# A minibinder for a BrnT family toxin

Our target was a BrnT family toxin from Chroococcales, possibly a single domain of it: MEFEWDIDKNKANQKKHKISFEEAAEIFPYPTYEIVDTRIDYGEIRYIAIGSNSQLTIMTVVYTETEGRLRLISARRANTKEQELHYDYRT

Our starting point was this 66-residue minibinder: NIRVEPTKEEKAKIKKFKKKLNKKIEEKGVDKEEFYDYLFDEGINFDLSKKPSDQKKILEILDNYQ

Every structure and binding outcome here was computed, and none came from an assay.

The site spread across several target strands and their neighbors. The binder's N-terminal residues paired with the target backbone at T32 and E34. Its second helix lay against target R39 and I40 and reached toward T60, V62, S74 and R76, and the loop after that helix ran past target I35 and T38. A script chose the edits, applying each set to the current lead.

## The loop after helix 2 and the helices before it

The T7S+D47W variant was predicted to bind more strongly than the starting design. Binder position 7 stayed clear of the target. Binder D47, in the loop after helix 2, had hydrogen-bonded to target T38 while sitting near the like charge of target D37. Tryptophan gave up those bonds and leaned against target I35, R39 and I48, while a few contacts elsewhere faded. Less repulsion and more nonpolar contact may have helped, though the edits were not separated. Both went into the current lead.

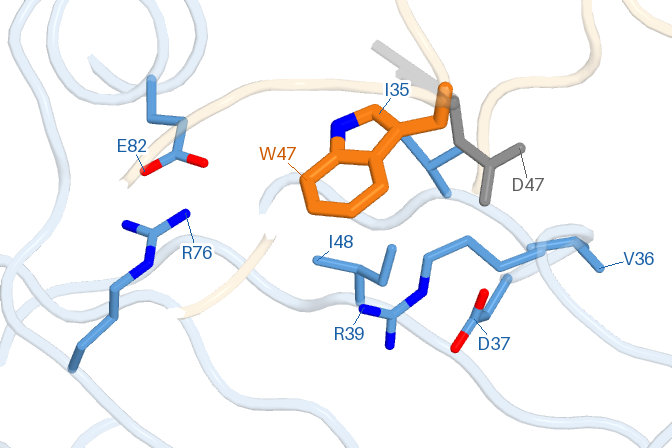
Binder edit D47W near target I35, D37, R39 and I48, with the old side chain gray, the new one orange and target residues blue. The close-ups each come from a single predicted structure, whose polar contacts are dashed; only those that persist from model to model count as bonds in the text.

Applied to the current lead, F40L+F46N was predicted to disfavor binding heavily. Binder F40, on helix 2, had rested against target T60, V62, S74 and R76, and F46, in the loop, against target R39. With both rings gone, the binder could not be placed reliably. Flat aromatic faces suit such nonpolar patches and arginine side chains, so either loss could have mattered.

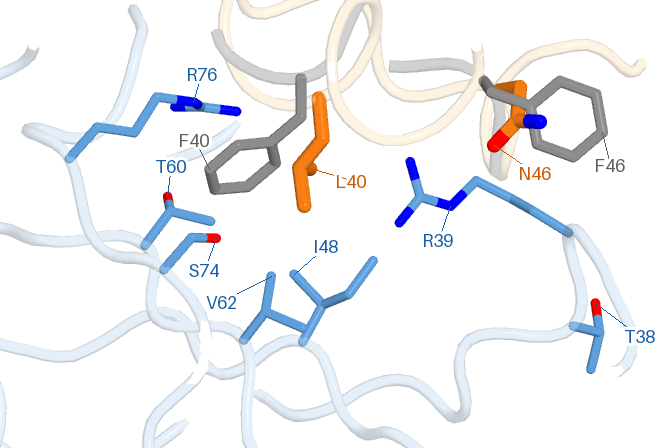
Binder edits F40L+F46N with target R39, T60, V62, S74 and R76.

For I25L+K50Y, the computed binding verdict was roughly steady. Binder position 25, in helix 1, and position 50, in the loop, made no lasting contact with the target before or after, which fitted the outcome. Neither edit was kept.

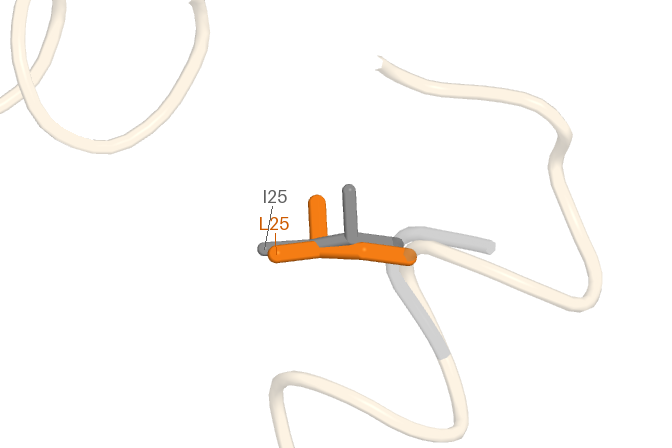
Binder edit I25L, with no target residue near enough to be drawn.

## The N-terminal segment

The I2K+W47G variant was predicted to bind the target more strongly than the current lead. Binder K2 kept the backbone pairing with target T32 and E34 and the contact with target Y89, and its backbone added a hydrogen bond to Y89. Lysine can offer a greasy stem while leaving its charge in water. Glycine at 47 only grazed target I35, but binder L48 regained its contact there. Evidently the tryptophan was dispensable, and both edits were carried forward.

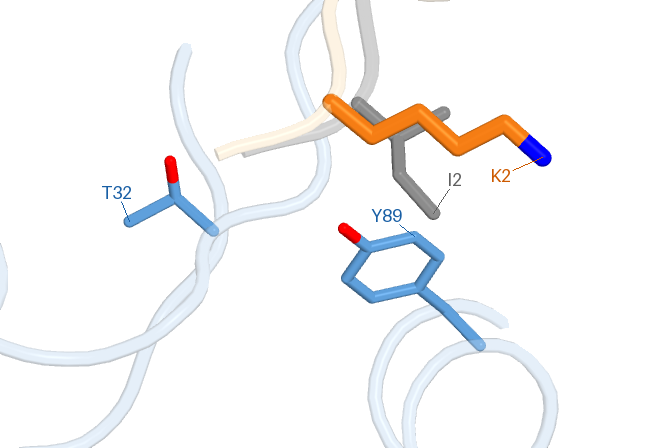
Binder edit I2K beside target T32 and Y89.

The N1R+D54Y variant was expected to bind less strongly. Binder N1 had hydrogen-bonded to target T32, whereas arginine formed salt bridges with target E34 and E65, the acids that binder R3 already used. On helix 3, binder D54 lost its salt bridge to target K81, and the tyrosine merely brushed target N79. The new charge pairs apparently did not repay those losses, and the lead stood.

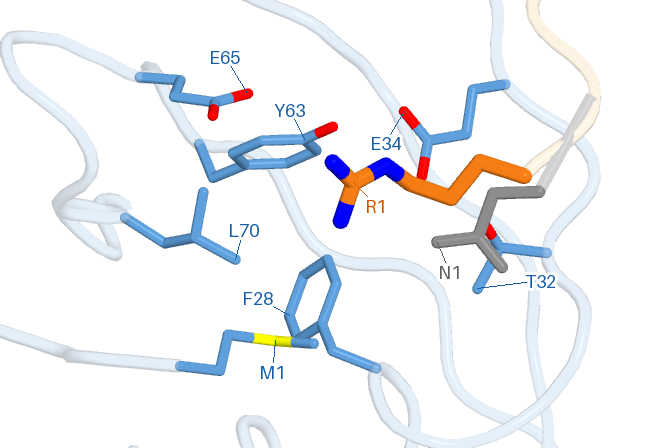
Binder edit N1R among target T32, E34, Y63 and E65.

N1R+D37W, in turn, was computed to disfavor binding sharply. Binder R1 again abandoned target T32, this time for target M1, F28 and E65. Binder D37, on helix 2, had hardly reached target R39, but the tryptophan lay against target V62, I73 and S74. That overlapped the patch binder F40 had occupied, suggesting that the binder had shifted to accommodate it. We kept the lead.

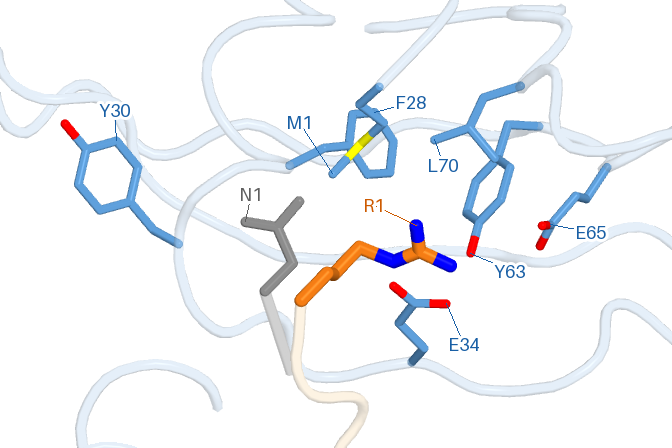
Binder edit N1R near target M1, F28 and E65, with the old binder laid onto the new pose.

The predicted verdict on K2I+R3Q was much weaker binding. Isoleucine at binder position 2 preserved the backbone pairing but lost the hydrogen bond to target Y89. Binder R3 had formed salt bridges with target E34 and E65 and hydrogen bonds with target Y47 and Y63, and glutamine kept only a contact with Y47. A shorter, neutral side chain seemed a poor match for this acidic patch, although either edit may have contributed. Both were dropped.

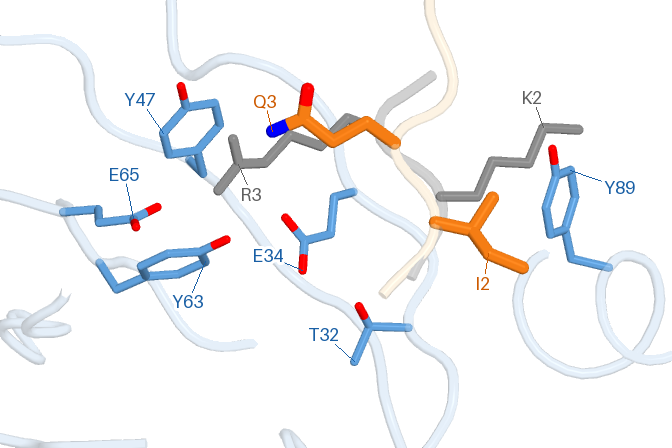
Binder edits K2I+R3Q with target T32, E34, Y47, Y63, E65 and Y89.

## Helix 2 and the contacts on either side

With N45T+E60K, modelled binding to the target fell below that of the current lead. Binder N45, in the loop, had hydrogen-bonded to target E82. Threonine kept such a bond, added one to target R76 and touched target I48, while binder position 60, on helix 3, stayed out of the interface. The contacts did not explain the decline, and the lead was unchanged.

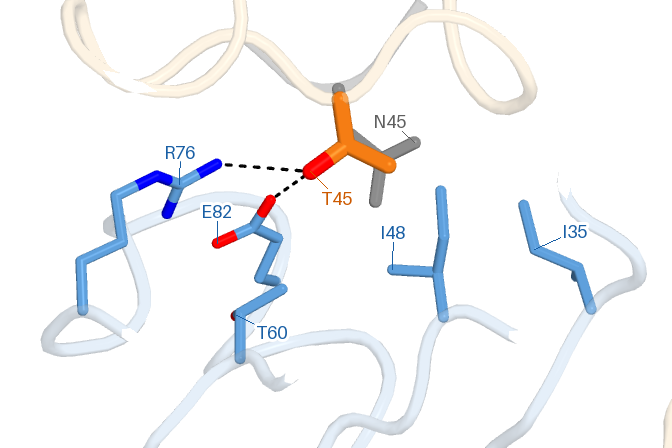
Binder edit N45T near target I48, R76 and E82.

The N1L+F40V variant was predicted to bind far less strongly, and it yielded no trustworthy complex. Leucine could not supply binder N1's side-chain hydrogen bonding to target T32. Valine, short and less comfortable in a helix, was unlikely to cover the target patch around V62 as binder F40 had. The pair was discarded.

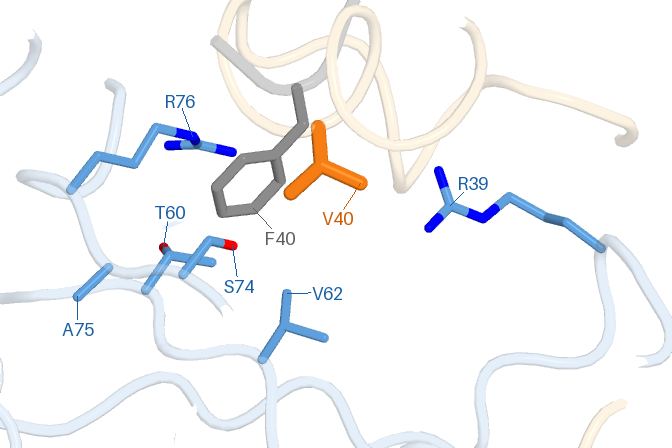
Binder edit F40V facing target T60, V62, S74 and R76.

On the current lead, K20E+D37E was about binding-neutral in the prediction. Binder position 20, in helix 1, did not engage the target even with its charge reversed. Binder position 37 remained acidic and only skimmed target R39. Little changed at the interface, and neither edit was adopted.

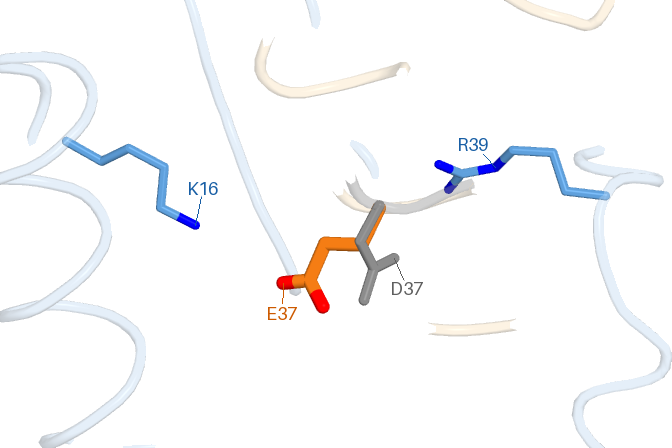
Binder edit D37E near target K16 and R39.

For V4I+N45T, the computed verdict was greatly worsened binding. Binder I4 kept valine's backbone pairing with target E34 and its contact with target Y33, and also reached target Y89. Binder T45 again met target I48, R76 and E82. The added contacts gave no clear reason for the loss, though both variants carrying N45T had now fared badly. The lead stayed.

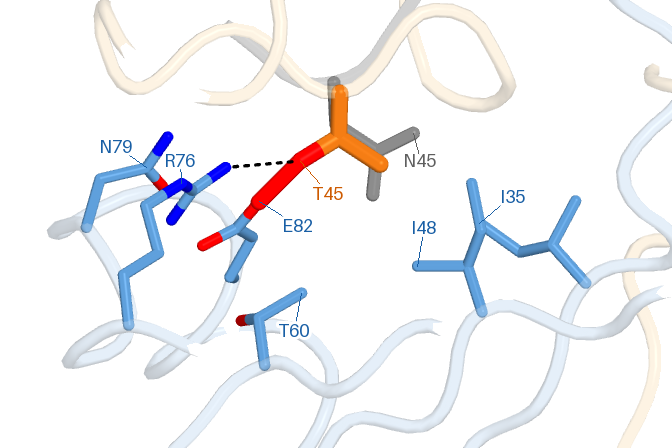
Binder edit N45T with target I48, R76, N79 and E82.

The K2R+D41E variant was expected to bind the target far more weakly than the current lead. Both edits preserved charge, yet no dependable placement emerged. Binder K2 had lain against target Y89, and binder D41, on helix 2, had made a salt bridge with target K16 and a hydrogen bond with target H17. Side-chain length or shape may have mattered at either site, and we kept neither edit.

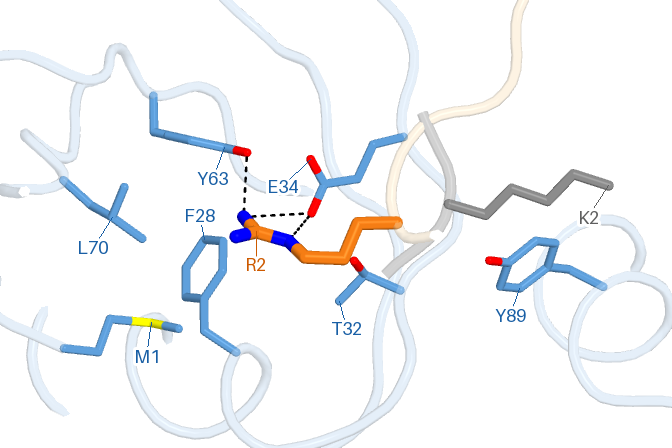
Binder edit K2R near target T32, E34 and Y89.

The V4A+N45F variant was computed to bind much less strongly. Alanine lost binder V4's contact with target Y33 and its backbone pairing with target E34, and neighboring binder R3 lost its links to target Y63 and E65. Binder F45 gave up the hydrogen bond to target E82 and nestled among target I35, I48, I50 and L85. That new nonpolar contact apparently could not offset a loosened N-terminal segment, so the lead held.

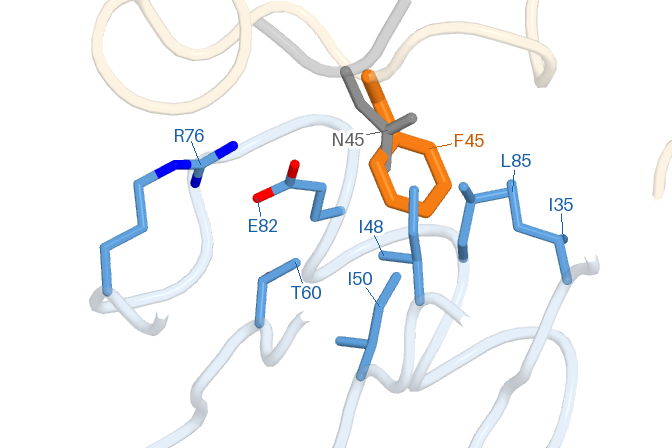
Binder edit N45F among target I35, I48, I50, E82 and L85.

Applied to the current lead, K18F+E33Y was modelled as strongly disfavoring binding. Binder K18, on helix 1, had hydrogen-bonded to the backbone of target T38, which phenylalanine could not do, although it still touched target R39. On helix 2, binder Y33 kept the contact with target I40 and added target Y42. The lost bond may have counted, as may the extra bulk. Both edits were set aside.

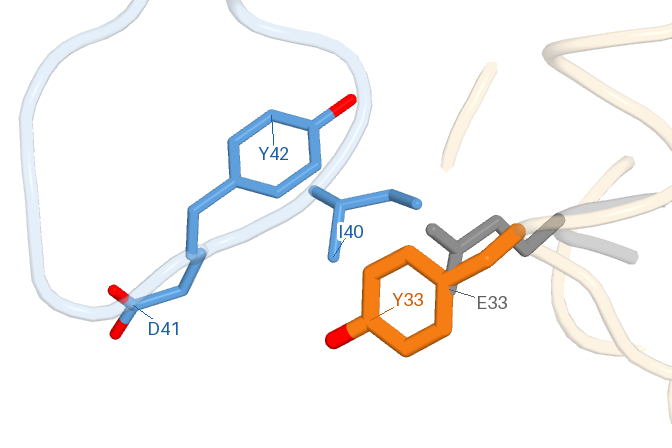
Binder edit E33Y beside target I40, D41 and Y42.

## Around the target's T38 loop and beyond

The predicted verdict on I25L+G47D was improved binding. Binder L25 remained away from the target. Aspartate at binder position 47 restored the hydrogen bonds to target T38 and its backbone, despite the nearby negative charge of target D37, while binder K32 let go of target I40. Since I25L had been part of a neutral pair, the aspartate was the likelier contributor, but it was not isolated. Its return also cast doubt on crediting the earlier gains to position 47. Both edits joined the lead.

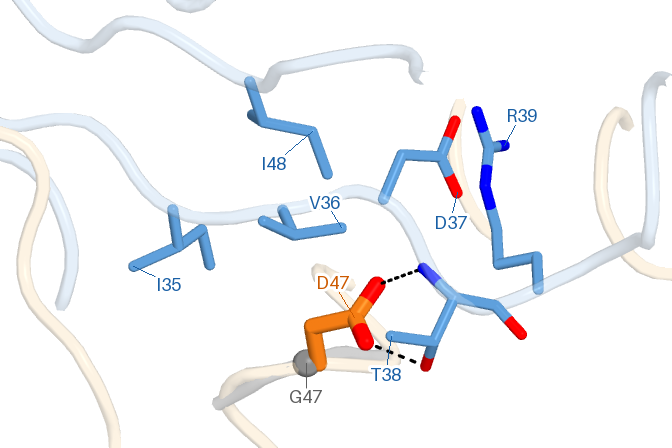
Binder edit G47D near target I35, D37, T38 and R39.

With F40M+I44Q, binding to the target was predicted to be far weaker than for the current lead, and the binder found no convincing position. Flexible methionine replaced binder F40's ring beside target V62 and R76, while binder I44, in the loop, had only grazed target R76 and N79. This again pointed toward a need for the ring, and the pair was rejected.

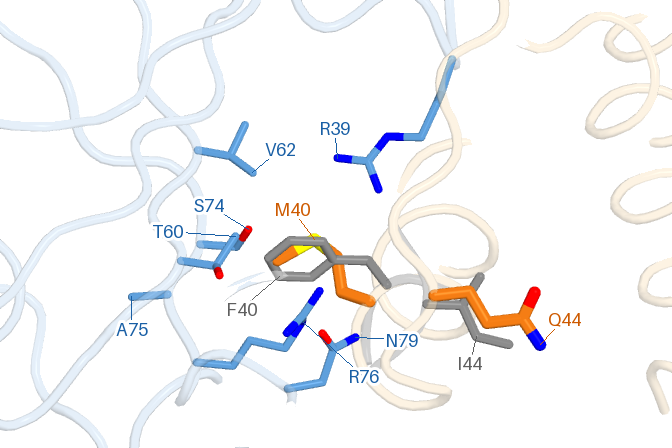
Binder edits F40M+I44Q with target T60, V62, S74, R76 and N79.

The D37S+D47Y variant was expected to bind far less strongly. Binder S37 stayed at the fringe of target R39 but carried no charge. Binder Y47 lost the hydrogen bonds to target T38 and hardly touched it. Tryptophan and glycine had been tolerated without those bonds, so their loss was an incomplete explanation, and removing the acid at binder position 37 may also have hurt. The lead remained.

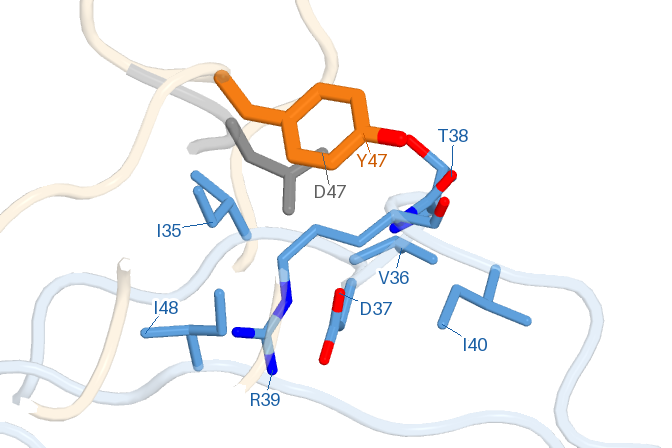
Binder edit D47Y near target I35, D37, T38 and R39.

K2I+K50P was computed to disfavor binding severely. Binder I2 again lacked the hydrogen bond to target Y89. Binder P50 made no target contact, but proline restricts the backbone and may have disturbed the loop, where binder N45 lost its hydrogen bond to target E82. Neither edit was retained.

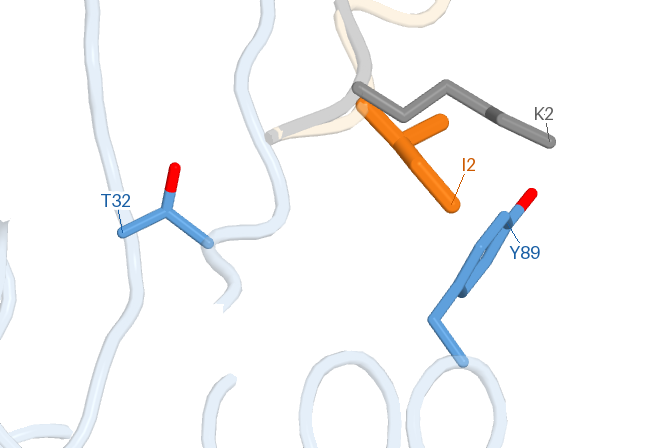
Binder edit K2I next to target T32 and Y89.

## The interface as a whole

The best design came from the I25L+G47D variant: NKRVEPSKEEKAKIKKFKKKLNKKLEEKGVDKEEFYDYLFDEGINFDLSKKPSDQKKILEILDNYQ

It differed from the start by I2K+T7S+I25L, with position 47 back at aspartate. Its interface was confidently modelled, and it was predicted to bind far more strongly than the starting design. Of those edits, only I2K touched the target directly, though none was tested alone.

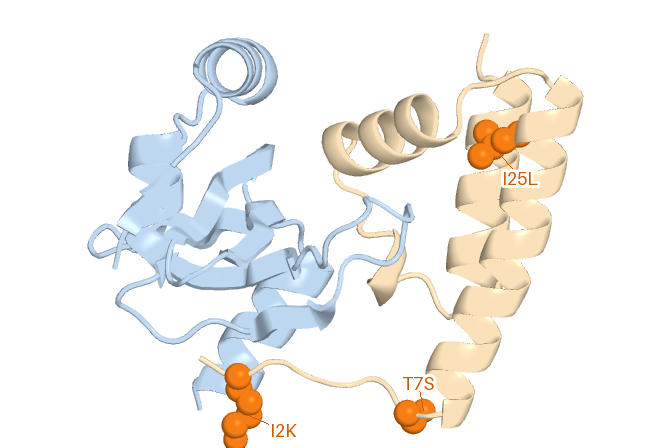
The final complex, with the target pale blue, the binder pale orange and the side chains that differ from the start as orange spheres.

So what did this target want? With the caution that edits always came in pairs, the predictions favored an N-terminal segment paired with the target backbone at T32 and E34. That meant binder N1 hydrogen-bonding to target T32, K2 against target Y89, positively charged R3 between target E34 and E65, and compact, nonpolar V4 on target Y33.

On helix 2, they favored the aromatic F40 over target T60, V62, S74 and R76, the short acid D41 at target K16 and H17, and an acid at binder position 37. Nearby, they favored binder K18 and D47 bonding to target T38, N45 to target E82 and D54 to target K81. Binder Y36 and F46 offered rings to target R39, and binder L48 covered target I35 and L85.

The predictions argued against replacing binder F40 with leucine, valine or methionine, and against trading established polar bonds for bulk without checking the result. Extra contacts often accompanied weaker predicted binding, and even preserving charge was no guarantee of preserving the fit.